Substitutions in a minibinder against a PIN domain-containing protein

The starting design was an 80-residue minibinder that laid one strand and three helices against a PIN domain-containing protein from Alphaproteobacteria. All structures and effects on binding described here were computed, not measured in a laboratory.

Target sequence: MWAHGPVEKLSPAARNALLSDDNEVLVSPVCAFEITTKYRIGKLPESEVLAKDFFRYVARAGFLEAPLTIRHAELAGRFAHDHKDPFDRLLIAQALVDDLVIVSNEKLFDDFGVNRLW

Starting binder sequence: QEKEAYIVDLDVLIEMAKEVRKAAKNGDISEDKYENAKVFYALILKAARRRGYLTPEQEKAIEEYSKIIEKYEEKEEKKQ

Modelled complex:
């Protein structure tokens, strides 16, 4: 079994984008739902601290919240792509509707036509 | 210049949370933890500029990240 733990570094491009005074960095409520759900069902046992108080983590770090709307949810449900992860679909829909760039190492997101930075 | 607006996925948020916990007894600060501390420091400063003040939680966080940054940079200066 490969030891591919959660120690993936941010890419230089992702780190520079987050550091820049010119850029706004947003967090989706979908991330809160995803981490608490996955922790509860045993898929992210290593994320206990984050899952137990994700609101504090976001508030302490000073991220802006990207509100989730009916338009986002409606689009997420309509994607023809076979990728079924509802958390990913909602996040992608937010990015497309609100013209945001997703900071993510997940190349699959490119299939949806979203702008991705890594 | 236009500002860019980024939205981060959960994996990015988890990676950013990987910082030295105070309980680390050897005291060494890895380059990854140094880089993550700088990102959080910048994010908090951006938030404070928008709001006009730091929250008490953010004041504490800034102080913690500043110490991590200073300790790492002092160590690197000694190598030169």
């Amino acid at each position: 079994m490969w030891a591919h733990g959660p120690v993936e570094k941010l890419s230089p491009a992702a780190r520079n984008a987050l550091l820049s005074d010119d850029n706004e960095v947003l967090v989706s409520p979908v991330c809160a739902f995803e981490i608490t759900t996955k922790y509860r069902i045993g898929k992210l046992p290593e994320s206990e601290v984050l899952a137990k108080d994700f609101f504090r983590y976001v508030a302490r770090a000073g991220f802006l919240e990207a509100p989730l709307t009916i338009r986002h949810a409606e689009l997420a449900g309509r994607f023809a792509h076979d990728h079924k992860d509802p958390f990913d679909r909602l996040l992608i829909a937010q990015a497309l509707v609100d013209d945001l760039v997703i900071v993510s190492n997940e190349k699959l997101f490119d299939d949806f036509g979203v702008n991705r930075l890594w | 210049q236009e500002k860019e607006a980024y939205i981060v996925d959960l994996d990015v948020l988890i990676e950013m949370a990987k910082e030295v916990r105070k309980a680390a007894k050897n005291g060494d600060i890895s380059e990854d933890k140094y880089e993550n501390a700088k990102v959080f420091y910048a994010l908090i400063l951006k938030a404070a500029r928008r709001r006009g003040y730091l929250t008490p939680e953010q004041e504490k966080a800034i102080e913690e990240y500043s110490k991590i940054i200073e300790k790492y940079e002092e160590k690197e200066e000694k190598k030169q």

The binder's strand paired with two target strands, around Leu26 and Val103. Its first two helices covered a hydrophobic surface including target Leu18, Tyr57 and Phe63, and the third presented acidic residues to target Arg56 and Arg60. Each binder mutant was compared with the reference, the best design up to that point.

The first mutant combined Glu4Gln, Glu15Lys and Leu43Phe. Glu4 had paired with the backbone of target Glu24, Glu15 had touched target residues 8 to 10, and Leu43 had met target Val25 and Phe63. Computed binding fell sharply. Phe43 additionally reached target Leu18 and Ala61, and Lys15 lay beside target Lys9, so crowding or charge repulsion may have contributed.

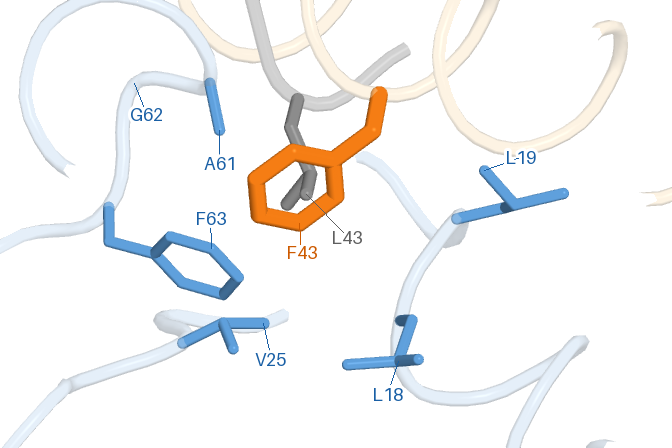
Leu43Phe near target Leu18, Val25 and Phe63, with the old side chain gray, the new one orange and target residues blue. Throughout, dashed lines are the polar contacts of just the one model drawn; some don't hold up in repeat predictions, and the text doesn't count them.

Val12Glu, Ala17Val and Glu35Asp came next. Val12 had rested on target Leu10 and Val103, Ala17 on target Leu50 and Tyr57, and Glu35 had formed a salt bridge with target Arg15. The mutant was predicted to bind far worse and could not be placed reliably. Burying a charge at position 12 was one plausible cause.

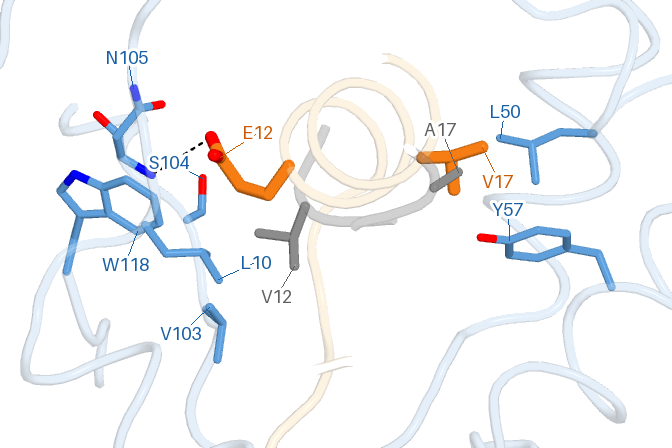
Val12Glu and Ala17Val with target Leu10, Leu50, Tyr57 and Val103.

In the third helix, Glu57Asp shortened an acid that bridged target Arg56 and Arg60, while Gln58Val replaced a hydrogen-bond partner of the target Ala59 backbone. The modelled interaction became much weaker, with no dependable pose. Valine's inability to make that side-chain bond may have mattered.

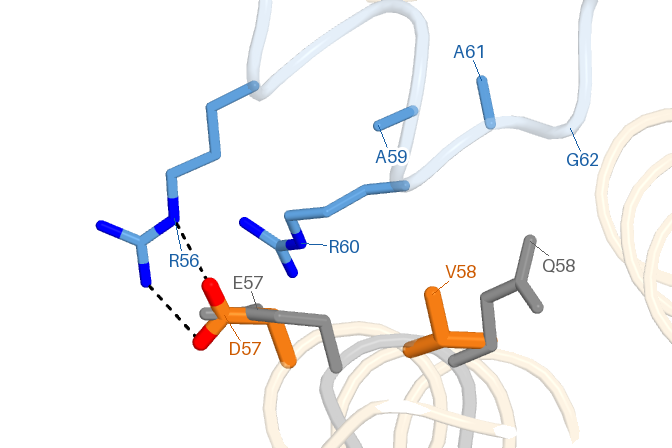
Glu57Asp and Gln58Val beside target Arg56, Ala59 and Arg60.

Gln58Val was then combined with Asp32Ala and Lys46Arg. Asp32 had paired with target Lys9, and Lys46 had bonded to the target backbone at Leu18, Ser20 and Asn23. Predicted binding dropped steeply. The salt bridge and the Leu18 bond disappeared, and Val58 made no lasting contact. Suspicion fell on the recurring Gln58Val, although it was not isolated.

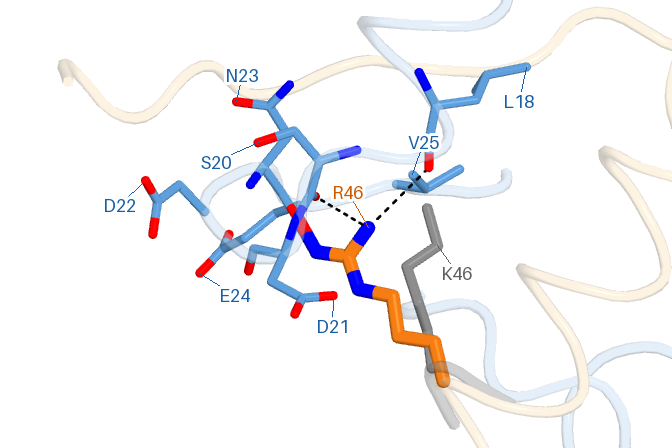
Lys46Arg near target Leu18, Ser20 and Asn23, with the old binder overlaid on the new pose.

Another mutant joined Asp32Ala and Glu57Asp to Tyr6Phe, at a strand position touching target Ala17, Asn23, Val101, Val103 and Leu117. It was predicted to bind better and became the reference. Phe6 kept those contacts, Asp57 kept both salt bridges, and Ala32 left the interface. The largely nonpolar pocket may have preferred a ring without a hydroxyl. Tolerance of Ala32 and Asp57 here further implicated Gln58Val in the earlier losses.

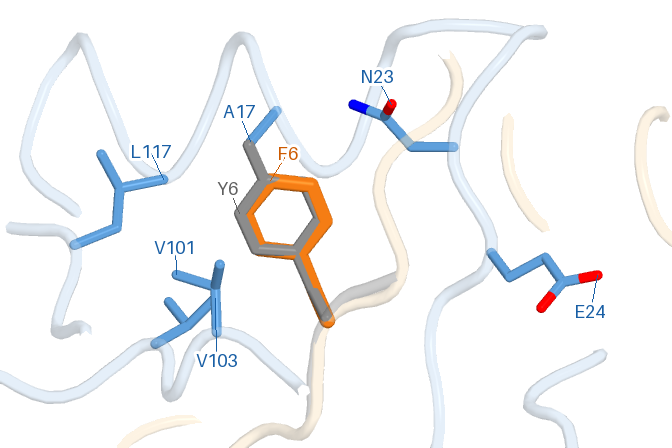
Tyr6Phe among target Ala17, Val101, Val103 and Leu117.

Leu13Gly and Arg21Phe altered the first helix, where Leu13 had nestled among target Val27, Cys31, Phe54, Tyr57 and Phe63, and Arg21 had touched target Val49. Computed binding went far down. Neither new residue held a contact, the binder shifted, and its Asp9 lost hydrogen bonds to target Val103 and Ser104. Glycine probably emptied a hydrophobic pocket and loosened the helix.

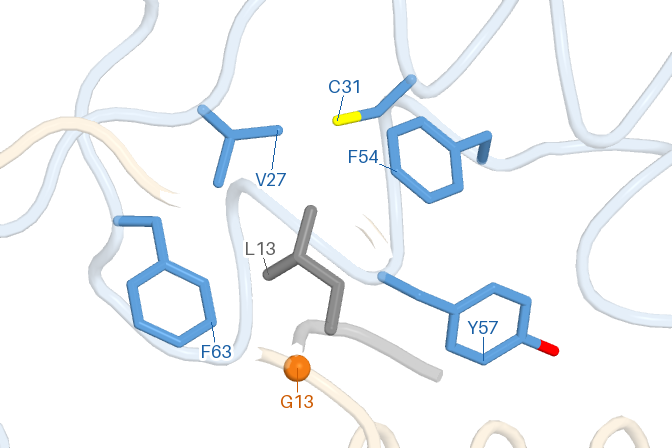
Leu13Gly with target Val27, Cys31, Phe54, Tyr57 and Phe63.

Met16Gly and Val39Leu followed. Met16 had covered target Leu10, Leu18 and Phe63, and Val39 had met target Arg15, Leu18 and Leu19. The pair was expected to hurt binding. Gly16 made no stable contact, and Leu39 lay against target Leu10 and Leu19, suggesting poorer coverage of this nonpolar patch.

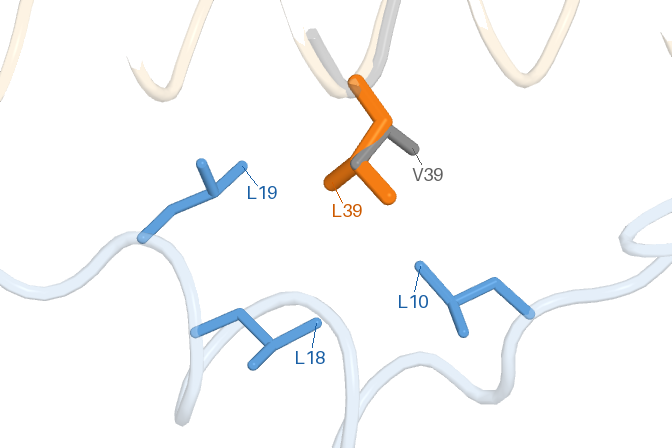
Val39Leu near target Leu10, Leu18 and Leu19, with the old binder overlaid on the new pose.

Glu31Ser changed a residue with no regular target partner, while Asp57Trp replaced the acid facing target Arg56 and Arg60. The mutant was predicted to bind far more weakly. The binder moved, and Trp57 lay against target Val49 and Tyr57. The lost salt bridges had probably helped to position the third helix.

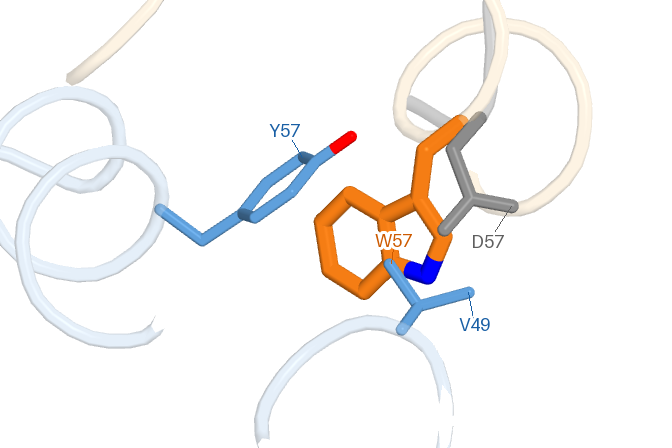
Asp57Trp with target Val49 and Tyr57, the old binder superimposed on the new pose.

Glu2Gln was paired with Ile7Phe. Glu2 had grazed target Asp22 and Asn23, whereas Ile7 had pointed from the strand toward target Leu91, Gln94, Leu100 and Ile102. The modelled interaction weakened. Phe7 reached more target residues, but backbone bonds from binder Ala5 and Asp9 to target Val101 and Val103 were lost, as though the ring had pried the strands apart.

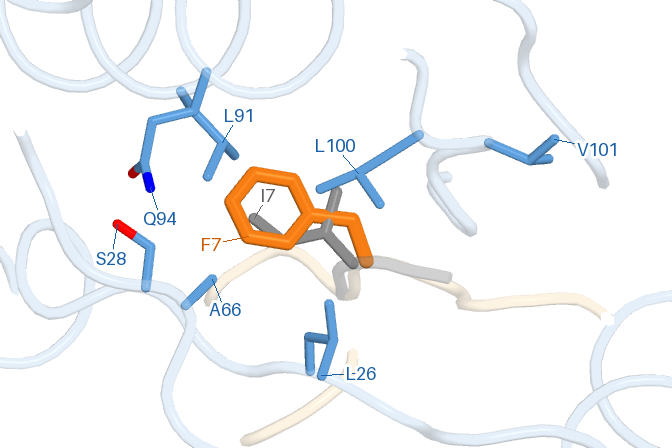
Ile7Phe among target Leu26, Leu91, Gln94 and Leu100.

Val39Ile and Leu43Asn changed the second helix, where Val39 faced target Arg15, Leu18 and Leu19, and Leu43 faced target Val25 and Phe63. Computed binding went up, and both substitutions entered the reference. Ile39 retained the valine's partners, while Asn43 stayed against target Phe63 and hydrogen-bonded to the target Leu18 backbone. That bond, fuller packing by isoleucine, or both could have accounted for the gain.

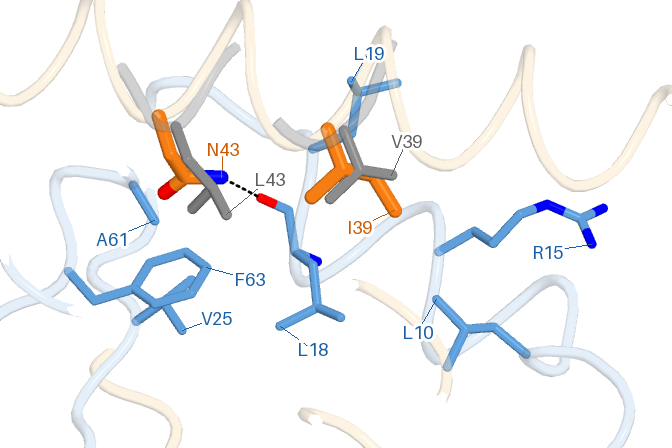
Val39Ile and Leu43Asn with target Arg15, Leu18, Leu19 and Phe63.

Glu35His replaced the salt-bridge partner of target Arg15, and Phe40His replaced a ring lying on target Tyr57, Ala61 and Phe63. Predicted binding was about the same, and the reference stood. His35 and His40 hydrogen-bonded to target Arg15 and Tyr57, respectively, perhaps offsetting the lost charge pairing and packing.

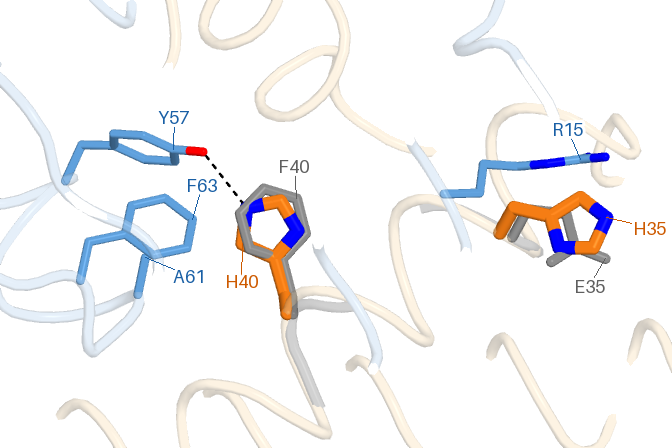
Glu35His and Phe40His near target Arg15, Tyr57 and Phe63.

Leu10Ile and Lys38Gln were tried together. Binder Leu10 had contacted target Cys31, Glu34 and Ile35, and Lys38 had only brushed target Leu19. The modelled interaction hardly changed, and neither substitution was kept. Ile10 still met target Glu34 and Ile35, and Gln38 remained peripheral, consistent with a conservative exchange.

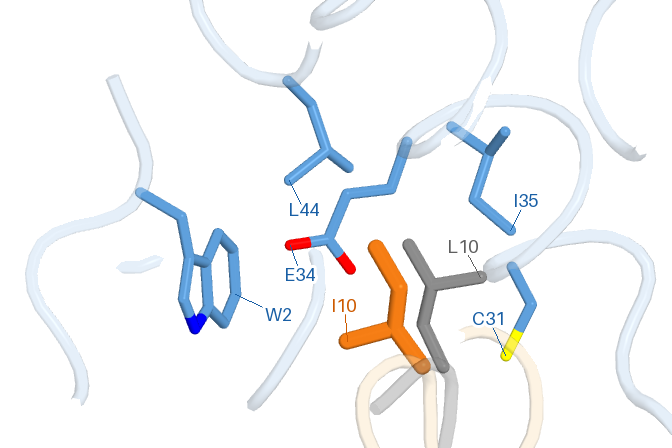
Leu10Ile beside target Cys31, Glu34 and Ile35.

Met16Thr and Ile39Glu were introduced where Met16 touched target Phe63 and Ile39 touched target Arg15, Leu18 and Leu19. The mutant was predicted to bind much worse, and no reliable arrangement emerged. Polar groups, especially a carboxylate, probably suited this leucine-rich surface poorly.

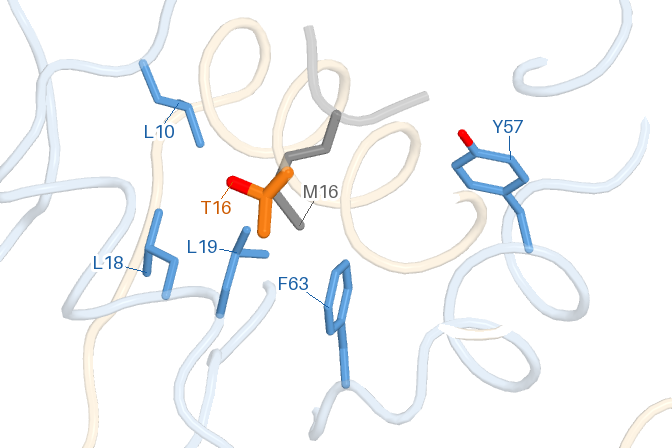
Met16Thr near target Leu10, Leu18 and Phe63.

Ile7Val trimmed the strand residue facing target Leu26, Leu91, Gln94, Leu100 and Ile102, and Phe40Tyr added a hydroxyl to the ring on target Tyr57, Ala61 and Phe63. This mutant was predicted to bind more tightly and became the reference. Tyr40 preserved the packing and hydrogen-bonded to target Tyr57, while binder Ala5 regained its backbone bond to target Val101. The smaller Val7 may have eased strand pairing, but the two contributions could not be separated.

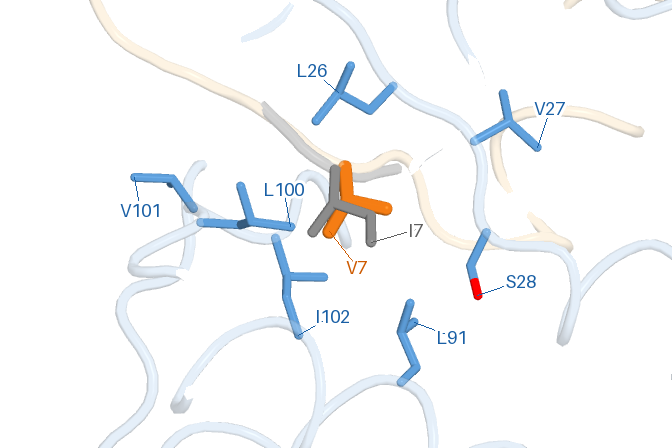
Ile7Val among target Val27, Leu91, Leu100 and Ile102.

Ile14Leu and Glu15Gly changed neighbors in the first helix, the former touching target Ile35 and the latter target Val7 and Glu8. Computed binding stayed level, so the reference was retained. Leu14 additionally reached target Pro6, Ser47 and Leu50, possibly balancing the packing given up at position 15.

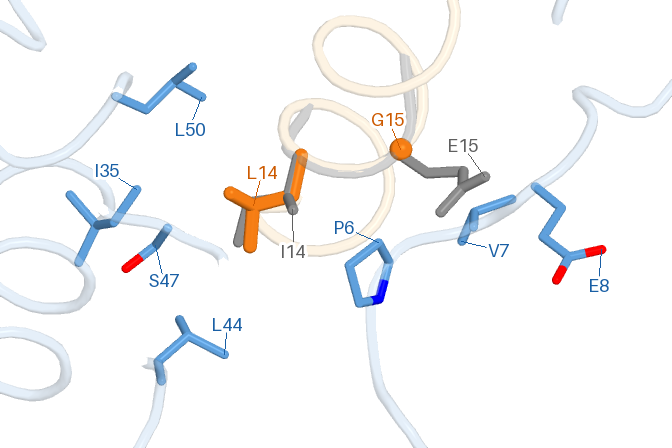
Ile14Leu and Glu15Gly with target Pro6, Val7, Ile35 and Leu50.

Glu35Ile removed the acid paired with target Arg15, and Lys46Arg replaced a lysine bonded to the target backbone at Ser20 and Asn23. Little change in binding was predicted, and neither was adopted. Arg46 formed a salt bridge with target Asp21, and binder Glu31 took over the bridge to target Arg15, which may have made Glu35 dispensable.

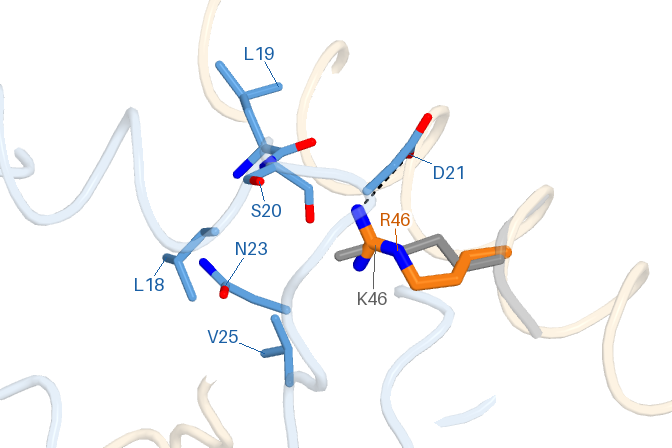
Lys46Arg near target Leu19, Ser20 and Asp21.

Lys46Arg was also combined with Met16Phe and the peripheral Lys38Gln. In this reference, Met16 lay on target Leu10 and Leu18. The modelled interaction became far weaker. Phe16 added contacts with target Leu19 and Phe63, but the binder's strand lost some with target Asn23, Val27 and Val103. Because the other two substitutions had appeared in neutral mutants, the bulky ring was the likeliest cause.

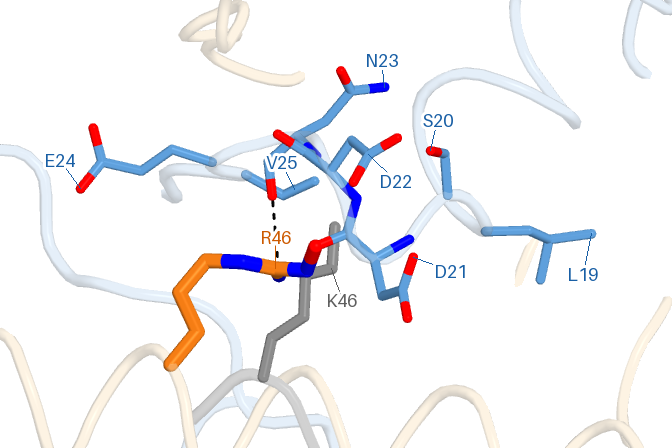
Lys46Arg beside target Ser20, Asp21 and Asn23.

Leu10Ser, Glu19Asp and Asp57Asn were made together. Binder Leu10 had met target Cys31, Glu34, Ile35 and Phe54, Glu19 had skimmed target Glu8, and Asp57 had bridged target Arg56 and Arg60. Computed binding went down. Ser10 hydrogen-bonded to target Glu34 but lost target Phe54, and Asn57 scarcely reached the arginines. The missing charge, reduced nonpolar packing, or both probably explained the decline.

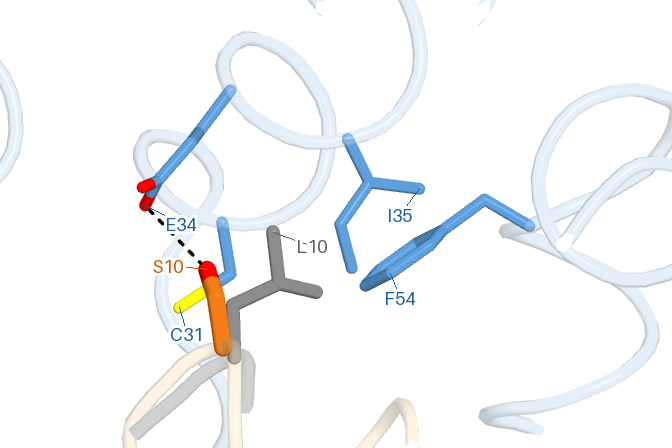
Leu10Ser with target Cys31, Glu34, Ile35 and Phe54.

The best design overall carried Tyr6Phe, Ile7Val, Asp32Ala, Val39Ile, Phe40Tyr, Leu43Asn and Glu57Asp. It was predicted to bind far better than the starting design, with a confidently modelled interface.

Final binder sequence: QEKEAFVVDLDVLIEMAKEVRKAAKNGDISEAKYENAKIYYANILKAARRRGYLTPDQEKAIEEYSKIIEKYEEKEEKKQ

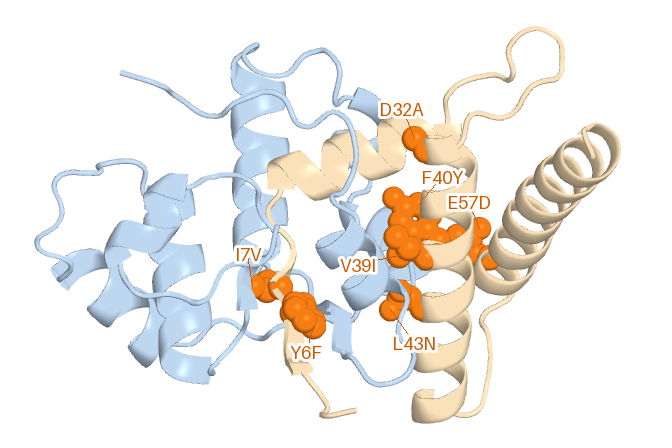
The final complex, with the target pale blue, the binder pale orange and side chains that differ from the start as orange spheres.

Taken together, and with the caveat that no substitution was tested alone, the predictions favored a binder whose residues 4 to 9 paired with both target strands, with phenylalanine at 6 and a compact valine at 7. They favored nonpolar, nonaromatic side chains at binder positions 10, 12, 13, 16 and 39 over the hydrophobic surface, along with Tyr40 and Asn43, which combined packing with hydrogen bonds. An acid at 57 and glutamine at 58 suited the target helix bearing Arg56 and Arg60, while binder positions 14, 35 and 38 accepted some variation. The changes to avoid appeared to be phenylalanine at 7, 16 or 43, glycine at 13 or 16, a carboxylate at 12 or 39, valine at 58, and loss of the negative charge at 57.